The binder covers a patch of β-strands and adjoining loops on an F5/8 type C domain-containing protein from Bacillus sp. FJAT-27231, where exposed aromatic rings lie among serines and threonines. It is a nanobody of 122 residues. Every structure and every effect on binding here is a computed estimate, plausible perhaps, but not measured.

Target sequence: MTNGTWVNPQISSASYSDSYRGDPISNGQFIGWNAKSQYGWITLNFTEPQTFDSVKISAYGQPASSETYTLYKDGGIKIGQSTQMVSEAGSAFVIPVTSGTYSSLTIYVSVGVGQSWAEIQQVLLGFNN

Starting binder: QVQLQESGGGLVQAGGSLRLSCAKSGRTLRIFIMGWFRQAPGKEREFVAAIVFSDGITNYADSVKGRFTILRDKGMNTAYLQMNSLEPEDTAVYYCAALLQDDSGKTYYGFWGQGTQVTVSS

A model of the two together, with the target as the first chain:
């Protein structure tokens, strides 16, 4: 069971593959992103470097599906990966990552069911060793 | 400044092959992730294939697995989509999209190309 302190960091900009929703950033914070496909990527460029060893993802599966989240830090270096069953009502899970101070987080998401969409509702950073 | 340019589209008969290219112009920013998407008339744009340049991981839409291969060049400025066993249902405008990183690797930027038409006749 994870008990970390979670921060929704300030985001200077975001870039992503495709999107079914509008801008994933509002008032400098991530508010959600729908990849509009089985595979997609989103990068969150932090306003200031963030120190963390865990990422908490809240996501929505439509339909419910097995989803794989691969996380990359600055330089395109993988720092964590997790596969989770994500429900239609929503699921939240913690992904352990290589601890460090990073200027960005890139999430590459894949969904195991064709024609399903990956939708991320929340991305929080924290510590949960 | 930085642009993505698709090329290699055209008319081909069913069962044929085409190779699409997506080239990044400019000397700044390096490709981190590149993908191909397509849009047929009256349909929403859909994912086709992607490659993560840093670790070489590739993914394909179920509809193209085994027929399409995404490749990257040694210079890290170009990705290709090799399309074999083409079917009329593959007819679409094909777009490339990329996530590029600055020289330090700290900031990332997204770009889309203008698209290239692929038409597969039955």
């Amino acid at each position: 069971m994870t008990n970390g302190t979670w921060v929704n960091p300030q985001i200077s900009s975001a870039s992503y593959s495709d999107s079914y929703r509008g801008d994933p950033i509002s008032n400098g914070q991530f508010i959600g992103w729908n990849a509009k496909s089985q595979y997609g990527w989103i990068t969150l460029n932090f306003t200031e470097p963030q120190t963390f060893d865990s990422v908490k993802i809240s996501a929505y599966g439509q339909p419910a599906s097995s989803e794989t989240y691969t996380l990359y830090k600055d330089g395109g270096i993988k720092i964590g990966q997790s596969t989770q069953m994500v429900s239609e009502a929503g699921s939240a899970f913690v992904i352990p990552v290589t601890s460090g101070t990073y200027s960005s987080l890139t999430i590459y998401v894949s969904v195991g069911v064709g024609q399903s969409w990956a939708e991320i509702q929340q991305v929080l950073l924290g510590f949960n060793n | 400044q930085v642009q993505l340019q698709e090329s290699g589209g055209g008319l081909v008969q069913a069962g044929g092959s085409l190779r699409l290219s997506c080239a990044k112009s400019g000397r700044t920013l390096r490709i981190f992730i590149m993908g191909w998407f397509r849009q047929a008339p009256g349909k929403e744009r859909e994912f086709v294939a992607a490659i993560v340049f840093s670790d070489g991981i590739t993914n394909y839409a179920d509809s193209v697995k085994g027929r399409f291969t995404i490749l990257r060049d040694k210079g890290m400025n170009t990705a290709y989509l090799q399309m074999n066993s083409l079917e009329p249902e593959d007819t679409a405008v094909y777009y490339c999209a990329a996530l590029l990183q600055d020289d330090s690797g700290k900031t990332y930027y997204g770009f889309w190309g203008q698209g290239t038409q692929v038409t597969v006749s039955s």

At the start, the binder's I33, F37 and L99 gather around target W41, while its F32 and V52 meet target Y72. CDR3 reaches the target's G75 loop, and framework residues E44 and R45 form salt bridges with target K36 and D18. Each design makes swaps in the baseline, the best binder up to that point, and is compared with it.

All told, the G35->A/Y108->E variant is predicted to bind the target far more weakly. In CDR1, A35 makes closer contact with target W41. In CDR3, binder Y108 hydrogen-bonds to the backbone of target K73, G75 and G76; glutamate gives up those bonds and makes one to target S104. A negative charge near target D74 may be unwelcome, though the swaps cannot be judged separately.

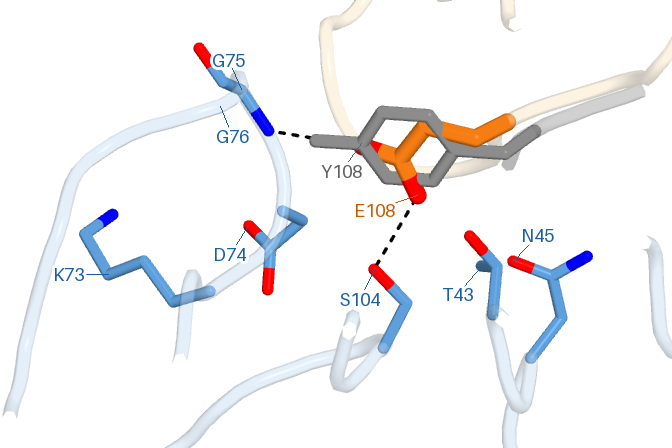
Binder Y108->E, with the old side chain in gray, the new one in orange, and target residues including T43, D74 and S104 in blue. These views use one predicted model apiece and draw its polar contacts as dashes; the text goes by what most predictions agree on, which may be fewer bonds.

In the F32->Y/G110->N variant, modelled recognition of the target is much poorer than in the baseline. F32 in CDR1 rests against target Y72, G76 and T106, and the backbone of G110 in CDR3 bonds to target S15. The variant cannot be placed reliably, so whether the added hydroxyl or the added amide is at fault stays open.

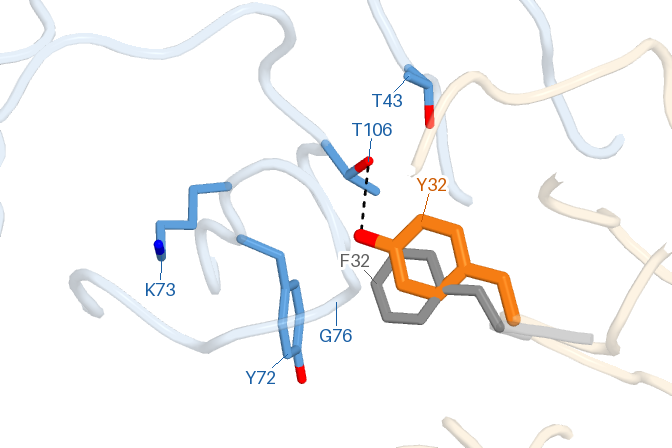
Binder F32->Y beside target Y72, G76 and T106.

It seems from the prediction that the S54->E/D55->K variant binds far less strongly than the baseline. The original CDR2 residues both make hydrogen bonds, S54 to the backbone of target G76 and D55 to target Y72. Neither replacement holds a lasting contact, and the binder sits differently. Long charged side chains may be poor substitutes for these short polar ones.

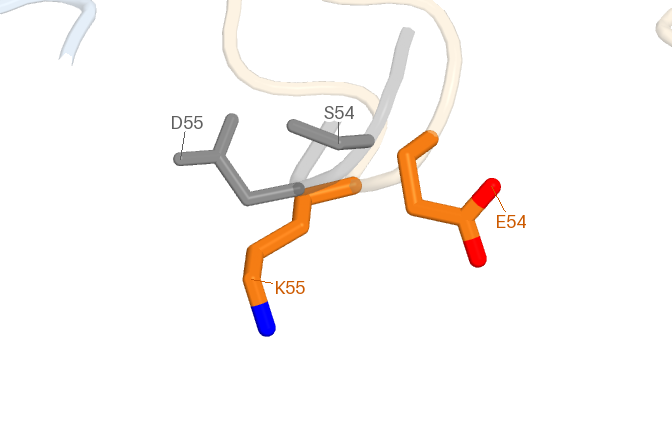
Binder S54->E/D55->K, with the old binder laid onto the new pose and no target residue near enough to draw.

Following Q101->R, predicted binding to the target is sharply reduced. Q101 in CDR3 lies against target G75, whereas the arginine variant has no dependable docking arrangement. This lone swap accounts for the loss, perhaps because a longer, positively charged side chain does not fit so near the target's backbone.

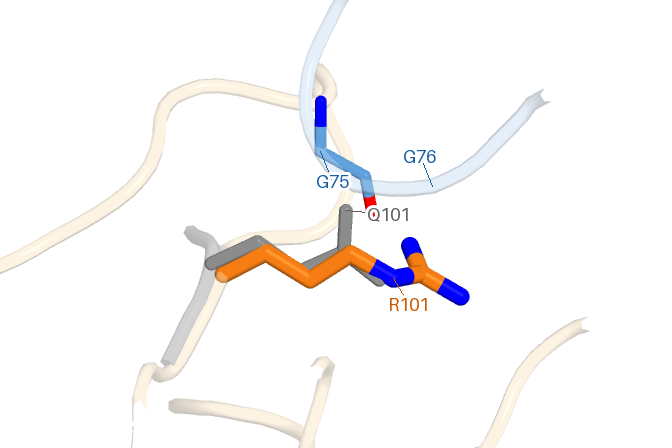
Binder Q101->R beside target G75 and G76.

All told, the G105->A/Y108->E variant is expected to bind much more weakly. A105 in CDR3 keeps the backbone hydrogen bond with target G75 and adds contact with target D74. E108 trades the tyrosine's whole network for a backbone bond to target S15, and binder E44 no longer packs against target K36. Glutamate at 108 is now common to two large losses, which makes it the likelier cause.

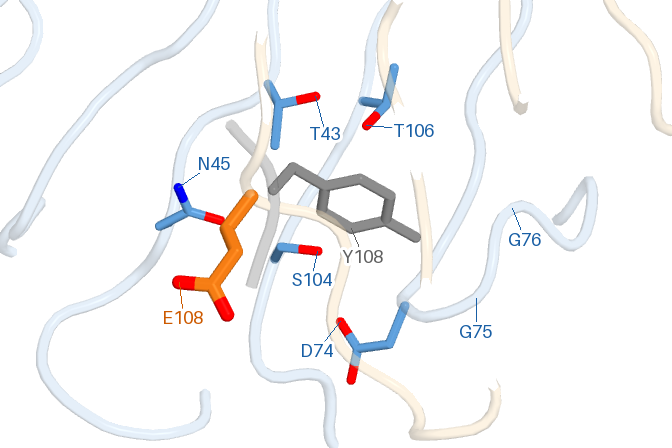
Binder Y108->E among target T43, N45, D74, G75 and S104.

In the I33->F/K106->R variant, computed recognition falls far below the baseline. I33 in CDR1 touches target W41, and K106 in CDR3 touches target S103. The variant's placement is too uncertain to read new contacts. A phenyl ring might crowd the tryptophan, but the broader tip of arginine could also contribute.

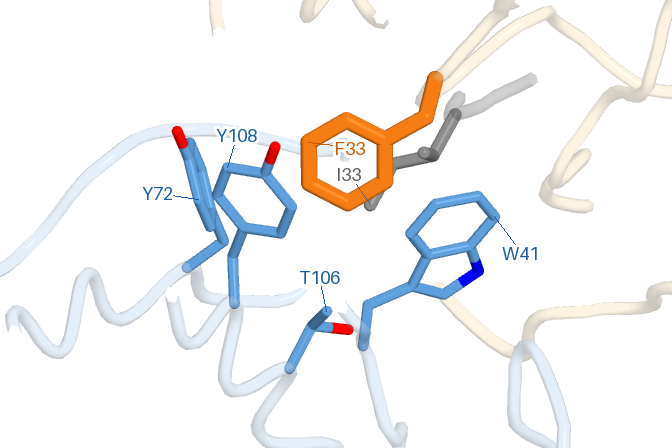
Binder I33->F near target W41, Y72, T106 and Y108.

It seems that the G105->Y variant binds more strongly than the baseline, as modelled. Glycine's backbone hydrogen bond with target G75 gives way to tyrosine packing against the same residue. Having no side chain, target G75 leaves its backbone exposed, and covering it with a ring may be worth more than the lost bond. Y105 enters the baseline.

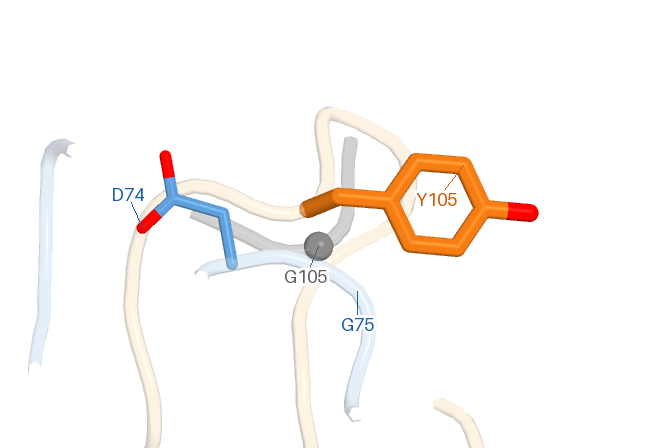
Binder G105->Y beside target D74 and G75.

Following Q101->S/G110->N, modelled binding is greatly reduced. In this baseline Q101 bonds to the backbone of target G75 and G76, while S101 has no consistent partner. N110 replaces glycine's backbone bond to target S15 with packing against target S15 and Y16 and hydrogen bonds to target Y16 and W41. Elsewhere, binder Y108 gains a backbone bond to target S15, and binder F37 leaves target S17. The asparagine may displace its neighbours, so new contacts need not mean a better fit.

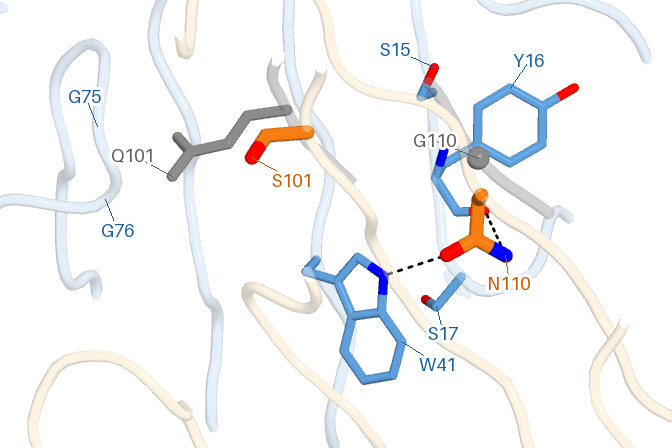
Binder Q101->S/G110->N with target S15, Y16, W41, G75 and G76.

All told, the L99->N/T107->L variant is computed to bind far more weakly. Within CDR3, L99 lies against target W41 and T43, while T107 only grazes target N45. No trustworthy complex emerges for the variant. Putting a polar amide where leucine covers the tryptophan is a plausible cost, although the swap at 107 cannot be cleared.

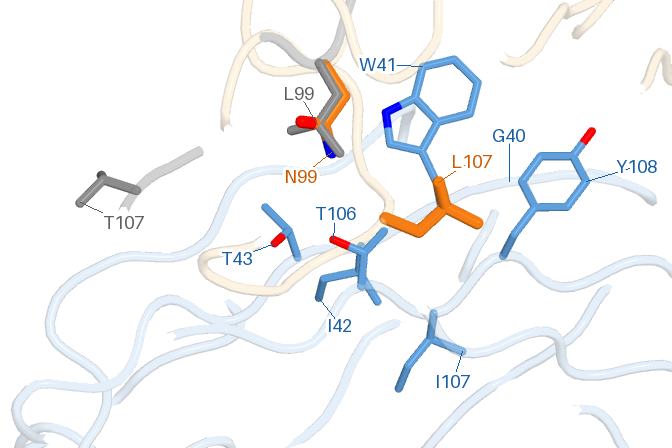
Binder L99->N/T107->L, laid onto the earlier design's pose, near target W41, T43 and T106.

In the Y109->Q variant, predicted recognition of the target is poorer than in the baseline. Tyrosine and glutamine alike merely brush target S15, so the contacts do not explain the drop. The ring might help hold CDR3 in shape.

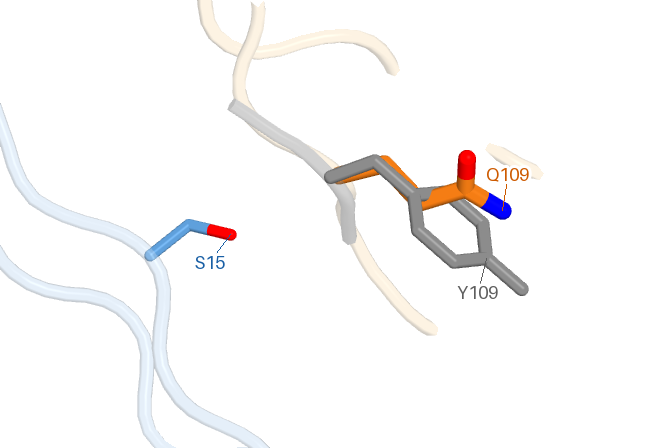
Binder Y109->Q beside target S15.

It seems from the model that the I57->F/Y105->R variant binds less strongly than the baseline. Position 57 in CDR2 stays peripheral, skimming target Y72 before and target Y108 after. R105 gives up the tyrosine's contact with target G75, while binder W112 gains a bond to the backbone of target S17. Either the larger ring or the new charge could be responsible.

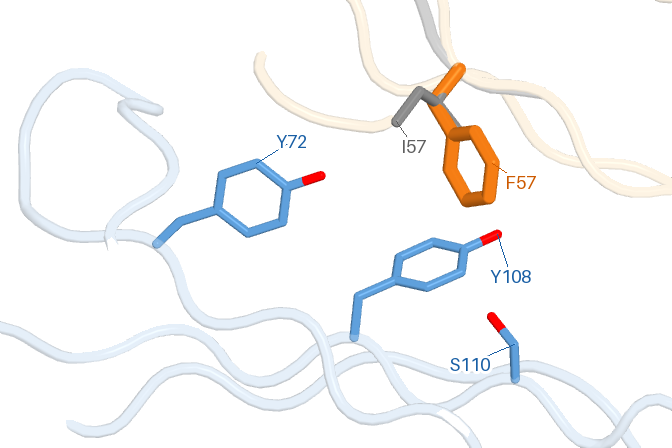
Binder I57->F near target Y72, Y108 and S110.

Following F32->W/K106->R, expected binding is much reduced. W32 meets target Y72, G76 and T106 just as phenylalanine does. R106 exchanges lysine's packing against target S103 for glancing contact with target D74, S103 and S104. That loosening may matter, since both designs with R106 fare badly, but the bulkier indole may also fit less well.

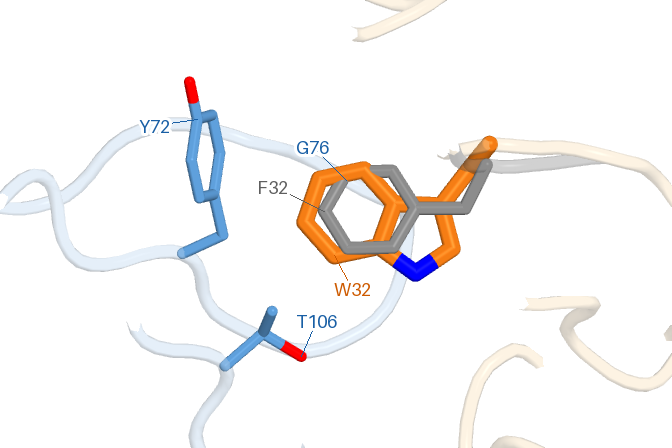
Binder F32->W against target Y72, G76 and T106.

All told, the F32->D/T107->I variant has far weaker predicted binding. Its position on the target is unresolved, leaving only the old contacts as a guide. Aspartate puts a charge where a ring covers target Y72, G76 and T106, which probably costs more than altering T107's faint touch on target N45.

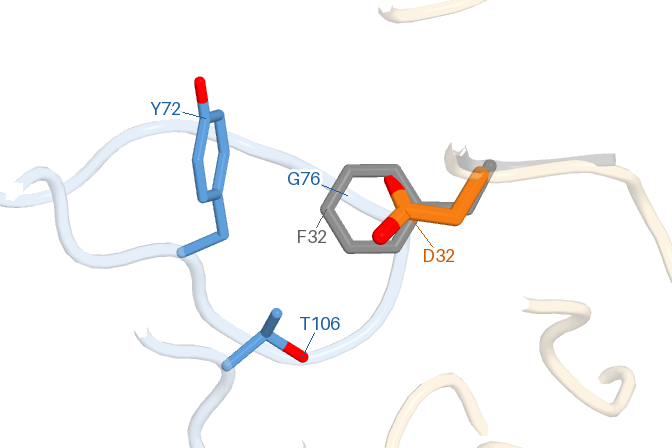
Binder F32->D, laid onto the earlier design's pose, with target Y72, G76 and T106.

In the I33->Y/Y108->N variant, modelled recognition is much poorer than in the baseline. No convincing binding mode is found. Asparagine is probably too short to reproduce binder Y108's bonds to the target backbone around G75. However, this is also another failure with an aromatic ring replacing I33 beside target W41, so crowding there is a reasonable suspicion.

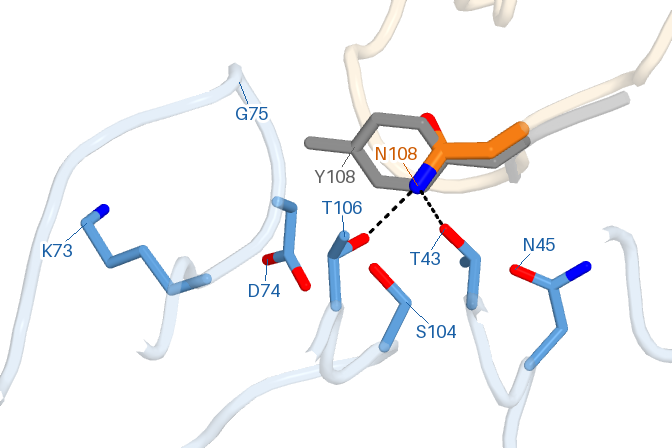
Binder Y108->N among target T43, N45, K73, D74 and G75.

It seems that the Y105->N/Y108->S variant binds more strongly than the baseline in the prediction. N105 leaves target G75 and only just reaches target S103. S108 keeps the contact with target T43 and the backbone bond to target N45, but sheds the packing against target D74 and S104 and the bonds to target K73, G75 and G76. These thinner contacts do not explain the gain. They do show that the tyrosine network is dispensable here, so the earlier trouble with E108 may owe more to its charge. Both swaps are carried forward.

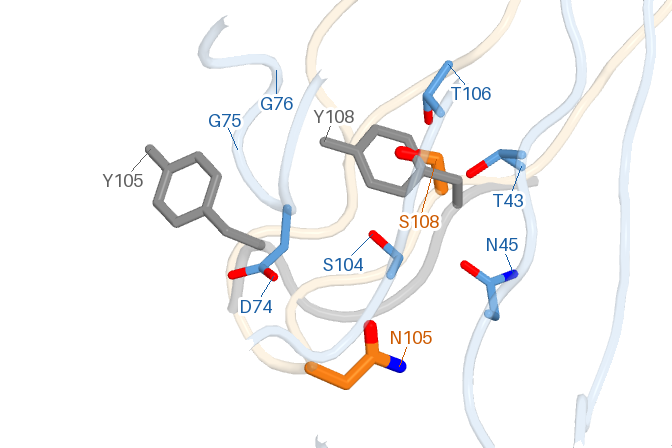
Binder Y105->N/Y108->S with target T43, N45, G75 and S104.

Following V52->I/Q101->S, predicted binding is enhanced. In CDR2, I52 keeps valine's contact with target Y72 and also reaches target Y108, as suits a slightly larger hydrophobic side chain near two rings. S101 preserves glutamine's packing and hydrogen bond at target G75, although binder F37 loses contact with target S17. The added packing may explain the gain, but neither swap is tested alone. Serine's acceptance here suggests that its earlier failure reflects N110 or the different CDR3 around it. Both swaps are kept.

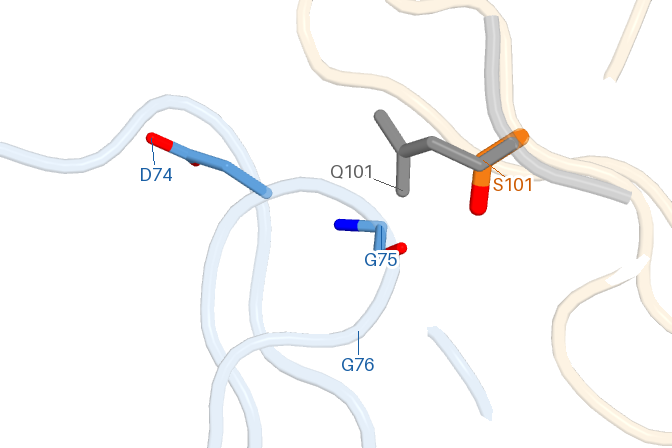
Binder Q101->S beside target D74, G75 and G76.

The best design overall carries V52->I/Q101->S/G105->N/Y108->S relative to the start. It is predicted to bind far better than the starting binder, and its interface is modelled with confidence.

Final binder: QVQLQESGGGLVQAGGSLRLSCAKSGRTLRIFIMGWFRQAPGKEREFVAAIIFSDGITNYADSVKGRFTILRDKGMNTAYLQMNSLEPEDTAVYYCAALLSDDSNKTSYGFWGQGTQVTVSS

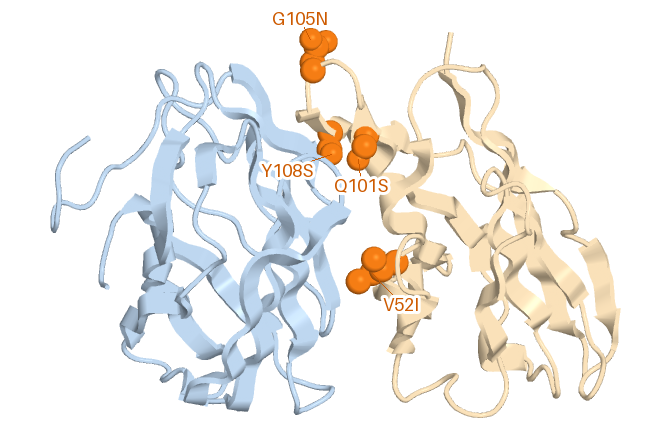
The whole final complex, with the target in pale blue, the binder in pale orange and the side chains that differ from the start as orange spheres.

The predictions favor a binder that covers the target's exposed rings with well-sized hydrophobic side chains. Binder I33, F37, A50 and L99 surround target W41, F32 and I52 meet target Y72, and F47 lies against target Y39. I52 also reaches target Y108, to which binder N59 hydrogen-bonds. At the rim, binder E44 and R45 supply charges complementary to target K36 and D18.

Along CDR3, the favored pattern is compact and polar: S101 bonds to the backbone of target G75, while the backbones of K106, S108 and G110 bond to target S104, N45 and S15. Binder position 105 does well as tyrosine alongside Y108, or as asparagine alongside S108. The short polar S54 and D55 are worth retaining, as is Y109 despite its slight contact.

The clearest swaps to avoid, each tested alone, are arginine at 101 and glutamine at 109. On the weaker evidence of paired swaps, the predictions also disfavor replacing F32, aromatic rings at 33, asparagine at 99 or 110, arginine at 106 and glutamate at 108.